Scientist: The target is an HTH arsR-type domain-containing protein: MSSTESPDLTRMRQSADEAGRLLKALGNPDRLLLLCLLSQGESHVGGLEERLGIGQPTLSQQLGVLRREGLVETRKDGKQVYYRISSPQALAVIQTLYRLYCAEDGQ

The starting design is a 74-residue minibinder: SARELLARFERLGERYPELLDEVEIISGYLESAIESGGRDEVAMRRLREMLEYVAERNPELGRVMREIIRRVEQ

Co-folded model of the target and the binder:
């Protein structure tokens, strides 16, 4: 099928695809919680386990999804693997969701 | 030796990008288990929790992981 789509519509479709991938990656409560913690700073896997109570292998699976989608990055420090948010878009969405769902009155 | 098996586990894991995060996290637990001679109870528990998941997806990785666990538990 040949398309004579305007350049503006092409850009809109690309943006919708990118946003859709992001929202799909965020559509899991475990991943939302992981990103919420990582928005406060870098953490190693043991710290994430303790604070969220998410067990293995689920924790590794969810971190893998986030990394493959480009939302977090890793660094190794000896035996530890540290994760941090690397996507400004993901950070902005997580901060918005926090304000909407978790903000206290007057806080 | 258990350390030679760990090196093999890591090299083998490089061939399976769909398990990259699992392999890296397990490698950290395996190193802690080897270094402690199996006395790191947290690492050992995590390894056993992850063993079935890995073995189901990649039997060879599972076999190497299981052998390391056996050696450190003796």

Where does it sit?

Colleague: Across a helical surface of the target, including Glu49, Gln56, Ser60 and Arg67, and the neighboring strands and loop bearing Lys76, Lys79, Val81 and Tyr83. The binder uses its second and third helices. All structures and outcomes here come from computation, not measurement. Each mutant is compared with the template, the best design so far.

Scientist: Does the E49Y mutant gain or lose affinity?

Colleague: It is predicted to lose affinity. The binder's Glu49, in helix 3, only grazes target Gln56 and Pro57, yet with tyrosine the binder has no reliable placement. Such light contacts don't explain the loss.

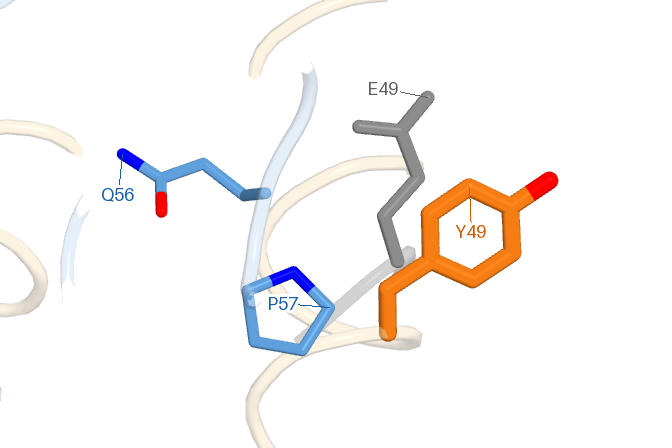
E49Y, with the old side chain gray, the new one orange, and target Gln56 and Pro57 blue. The close-ups each come from a single predicted structure, whose polar contacts are dashed; a bond that most other predictions lack is treated as absent in the text.

Scientist: Is M65A beneficial, detrimental or neutral?

Colleague: Neutral, by prediction, so the template stays. Neither methionine nor alanine at this helix 4 position keeps contact with the target.

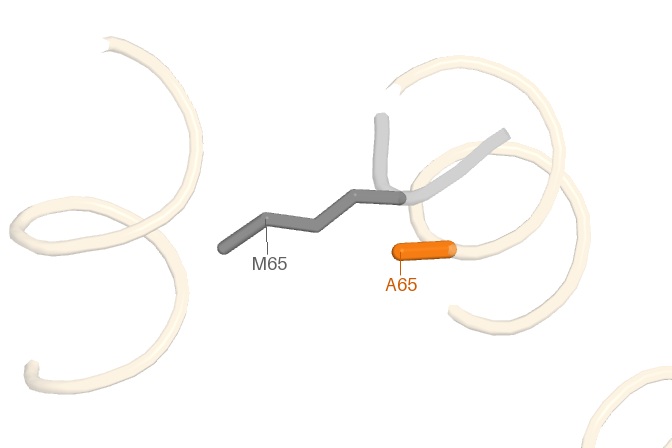
M65A, with no target residue near enough to draw.

Scientist: With E22Q/V42I, does the binder hold on any differently?

Colleague: Yes, it is predicted to hold on better, and this becomes the template. In helix 2, Glu22 rests against target Ser60; glutamine keeps that contact and adds a hydrogen bond. Position 42, in helix 3, makes no lasting contact either way. The new bond may help, but neither mutation is tested alone.

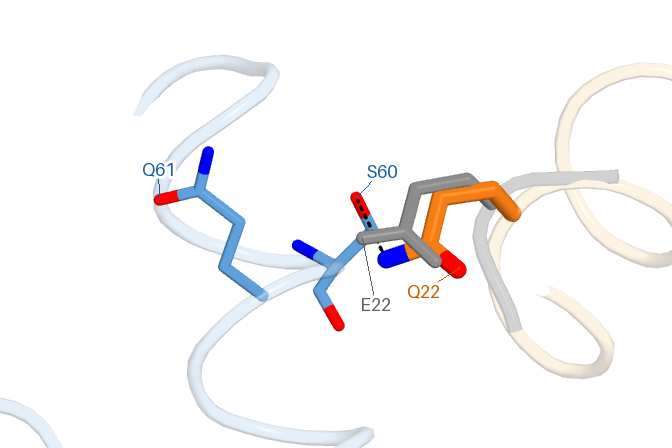
E22Q beside target Ser60 and Gln61.

Scientist: Does E35W cost us anything in binding?

Colleague: Yes, a great deal of predicted binding. Glu35, in helix 2, forms a salt bridge with target Lys79, and tryptophan leaves the binder's placement uncertain. Lost charge, added bulk or both could be responsible.

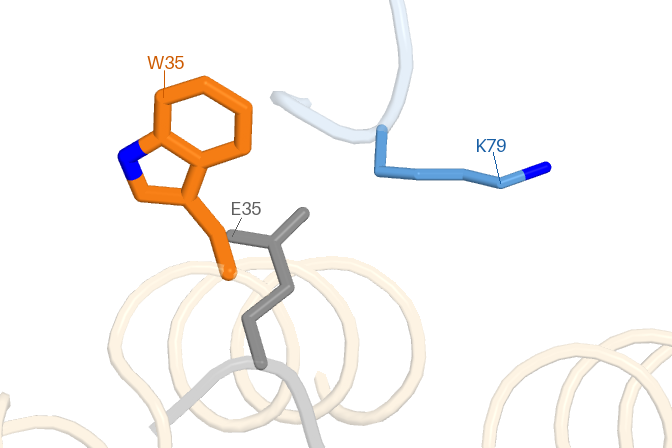
E35W beside target Lys79.

Scientist: Does M65A enhance affinity on the current template?

Colleague: Yes, predicted affinity is enhanced this time, and Ala65 is carried forward. Neither residue engages the target, so the contacts don't explain why it helps alongside E22Q/V42I.

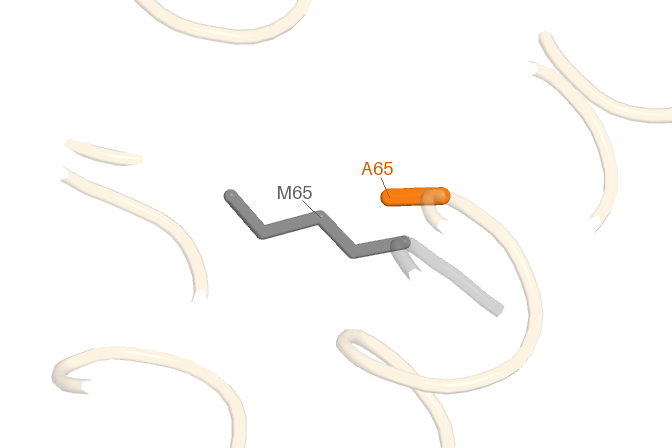
M65A, with no target residue within drawing range.

Scientist: Tell me whether I26P gains or loses affinity.

Colleague: It loses heavily in the prediction. Ile26 has no persistent target contact, but lies within helix 2, and the mutant finds no convincing fit. Proline lacks the backbone hydrogen a helix needs, so it probably distorts this binding helix.

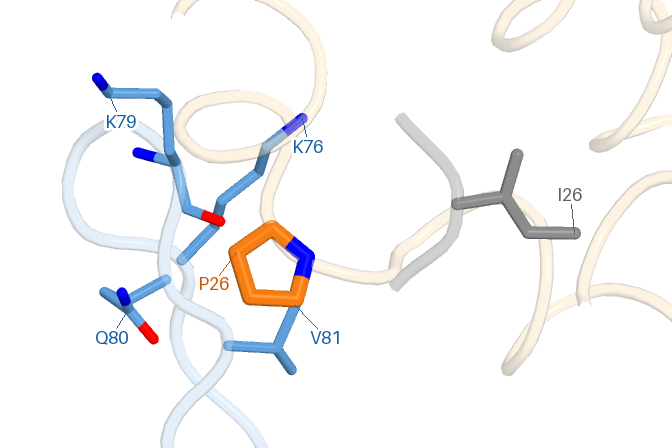
I26P laid onto the template's pose, near target Lys76, Lys79, Gln80 and Val81.

Scientist: Choose a label for Y29F/E35Q: beneficial, detrimental or neutral.

Colleague: Strongly detrimental, as modelled. In helix 2, phenylalanine removes the hydroxyl that Tyr29 hydrogen-bonds to target Glu49, while glutamine removes the charge that Glu35 pairs with target Lys79. No dependable complex emerges, and either mutation could be to blame.

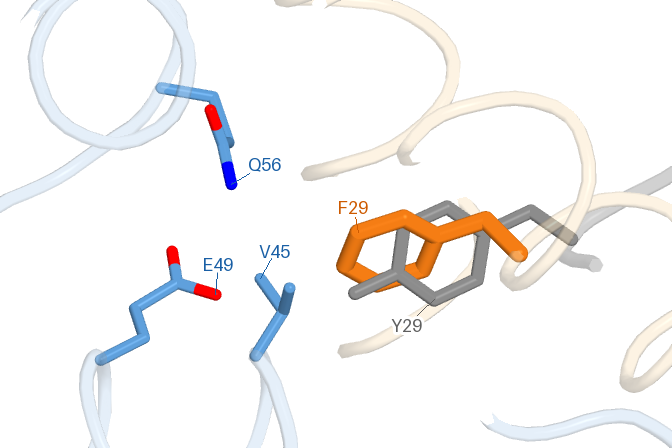
Y29F near target Val45, Glu49 and Gln56.

Scientist: If we swap in D21V/E35V, does the hold change?

Colleague: Yes, the predicted hold is far weaker. Asp21, in helix 2, nestles against target Gly64 and Arg67, forming a salt bridge to that arginine and a hydrogen bond to target Tyr83. Valines can replace neither those polar links nor Glu35's bridge, and the docking becomes uncertain. Their effects can't be separated here.

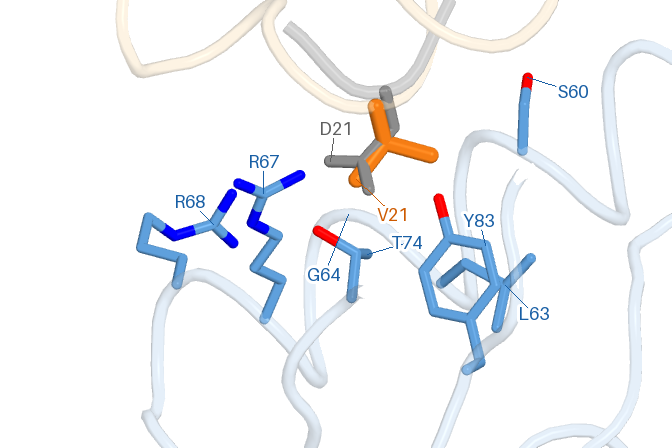
D21V among target residues including Gly64, Arg67 and Tyr83.

Scientist: Is there a binding cost to E24L?

Colleague: No, it brings a large predicted gain and joins the template. Glu24, in helix 2, only brushes target Lys76 and Val81, whereas leucine packs against both. Valine and the hydrocarbon stem of lysine plausibly favor a nonpolar neighbor. Elsewhere, the backbones of binder Pro17 and Glu18 gain hydrogen bonds to target Arg67 and Arg68 respectively, while binder Glu10 loses its salt bridge to target Lys76.

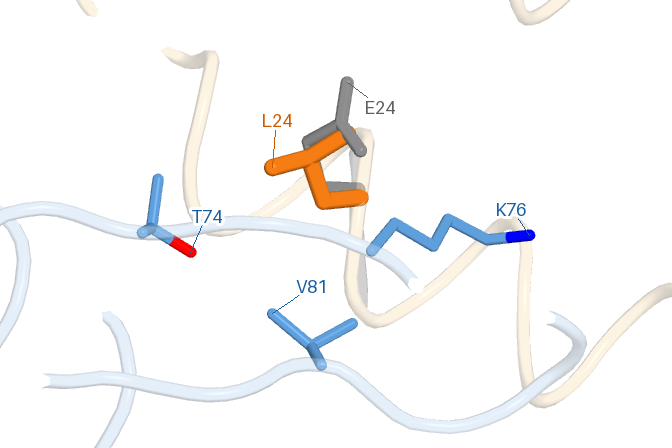
E24L beside target Thr74, Lys76 and Val81.

Scientist: Does R46L show enhanced affinity over the template?

Colleague: No, computed affinity is diminished. Arg46, in helix 3, lies against target Glu49 and Gln56 and forms a salt bridge with the glutamate. Leucine hardly reaches either, and the binder's own Glu49 loses its contact with target Gln56.

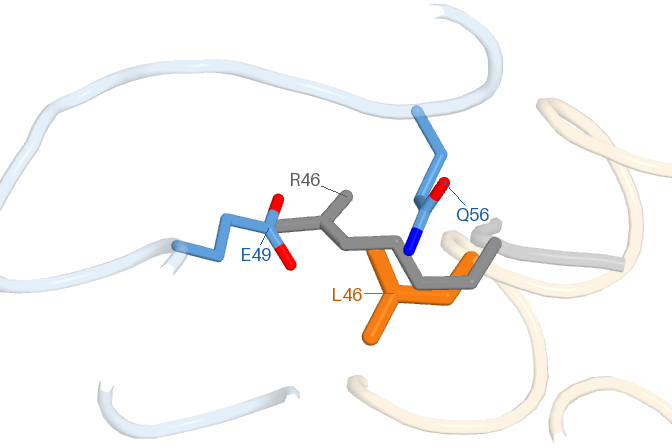
R46L beside target Glu49 and Gln56.

Scientist: Does R46K gain or lose affinity?

Colleague: Neither; predicted affinity is about unchanged, and Arg46 stays. Lysine gives up the packing but keeps the bridge to target Glu49. Taken with leucine's result, this suggests that positive charge matters most here.

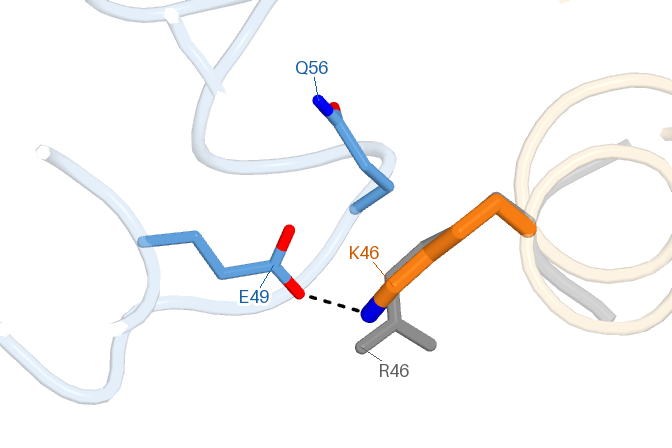
R46K beside target Glu49 and Gln56.

Scientist: Would you call D21R beneficial, detrimental or neutral?

Colleague: Severely detrimental, by prediction. Asp21's links to target Gly64, Arg67 and Tyr83 give way to an unsettled complex. A long, positive side chain probably crowds the site and repels target Arg67.

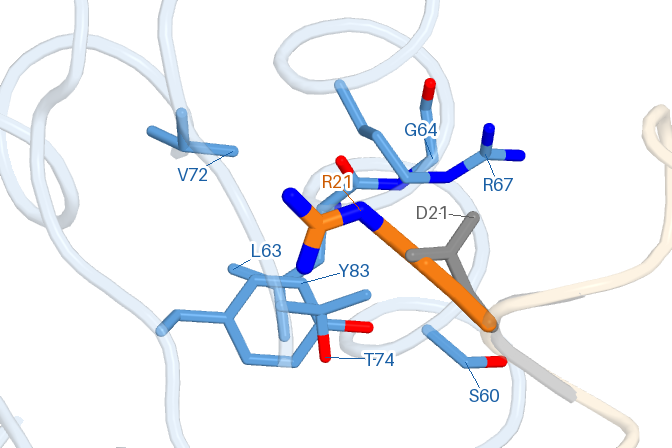
D21R laid onto the template's pose, near target residues including Gly64, Arg67 and Tyr83.

Scientist: Does the binder hold on differently with S32F?

Colleague: Yes, its modelled hold is much weaker. Ser32, in helix 2, skims target Lys79, and phenylalanine presses against it. Binder Glu10 and Tyr53 gain polar links to target Lys76 and Gln61 respectively. However, Leu24 loses its packing against target Lys76, and hydrogen bonds disappear from Glu18's backbone to target Arg68 and from Gln22 to target Ser60's backbone. The ring may nudge the binder out of position.

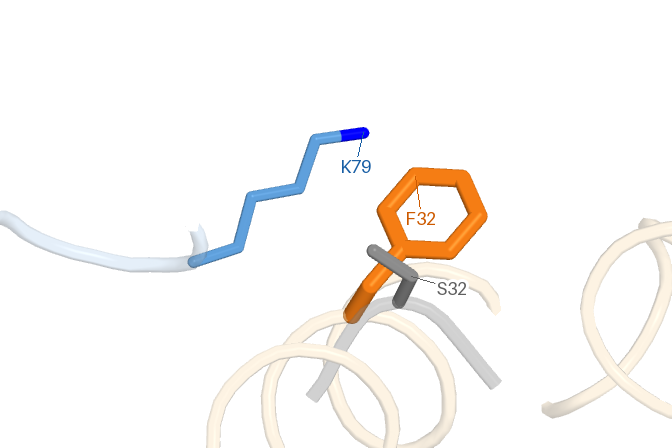
S32F beside target Lys79.

Scientist: Does L24N cost us any binding?

Colleague: Yes, predicted binding falls. Asparagine still touches target Lys76 and Val81, but its polar amide probably suits that patch less well than leucine does.

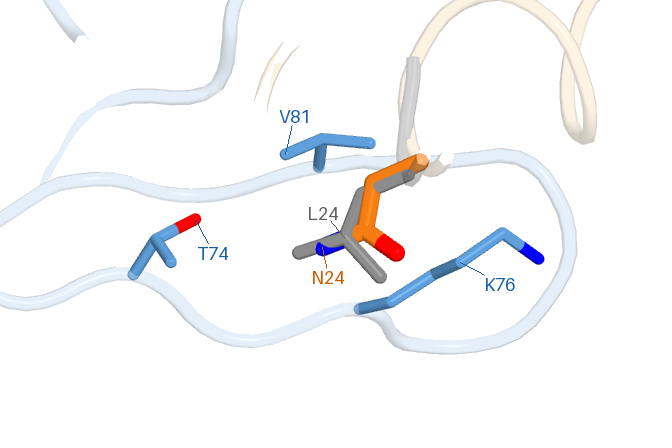
L24N beside target Thr74, Lys76 and Val81.

Scientist: Is affinity enhanced by P17Y?

Colleague: No, it is predicted to be comparable, so Pro17 stays. This loop position keeps its backbone hydrogen bond to target Arg67, and tyrosine adds contact with target Arg68 without evident benefit.

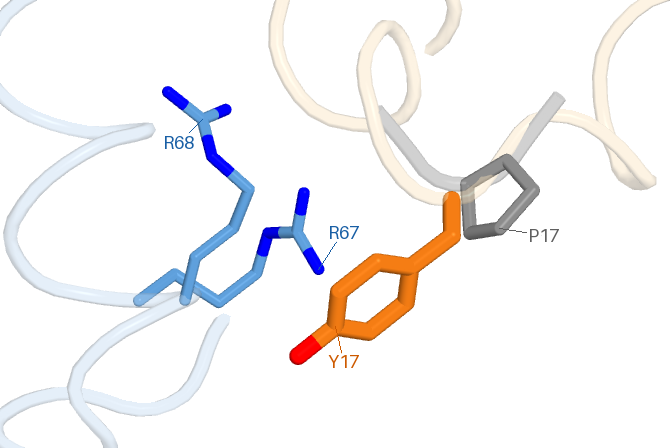
P17Y beside target Arg67 and Arg68.

Scientist: Tell me whether L24V gains or loses affinity.

Colleague: It is expected to lose affinity. Valine still meets target Lys76 and Val81, while binder Glu10 and Ser27 gain contacts with that lysine, and Glu31 with target Gly78. But the Glu18 and Gln22 hydrogen bonds lost with S32F vanish here too. The shorter side chain may seat the helix differently.

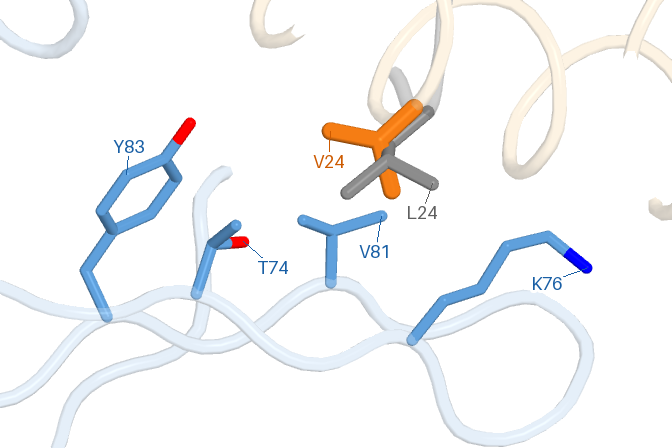
L24V beside target Thr74, Lys76, Val81 and Tyr83.

Scientist: Which design comes out best?

Colleague: E22Q/E24L/V42I/M65A, predicted to be far better than the start, with a confidently modelled interface: SARELLARFERLGERYPELLDQVLIISGYLESAIESGGRDEIAMRRLREMLEYVAERNPELGRVAREIIRRVEQ

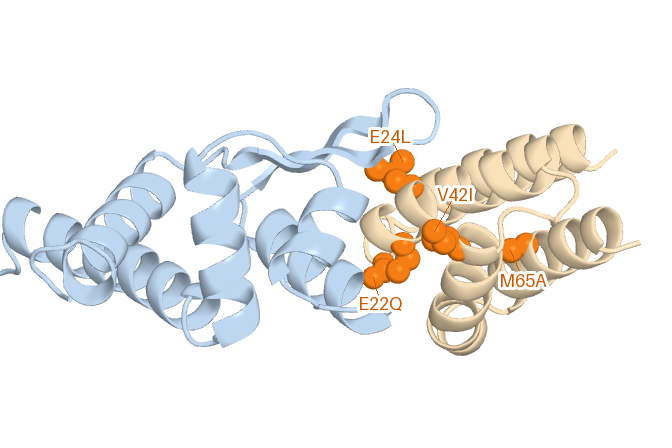
The final complex, with the target pale blue, the binder pale orange and the mutated side chains as orange spheres.

Scientist: So what does this target want from a binder?

Colleague: The predictions favor complementary charges: binder Asp21 against target Arg67 and Tyr83, Glu35 against target Lys79, and arginine or lysine at 46 against target Glu49. They also favor leucine at 24, over a polar or shorter residue, to cover target Lys76 and Val81.

Gln22 hydrogen-bonds to target Ser60, though its benefit is seen only together with Ile42, and Ala65 helps only in their company. Binder Leu20, Ile25, Glu31, Glu49, Met50 and Tyr53 fill out the interface.

The predictions argue against removing or reversing the paired charges, putting proline inside helix 2, and placing large aromatics at binder positions 32, 35 or 49. An extra contact is of little use if it disturbs those already there.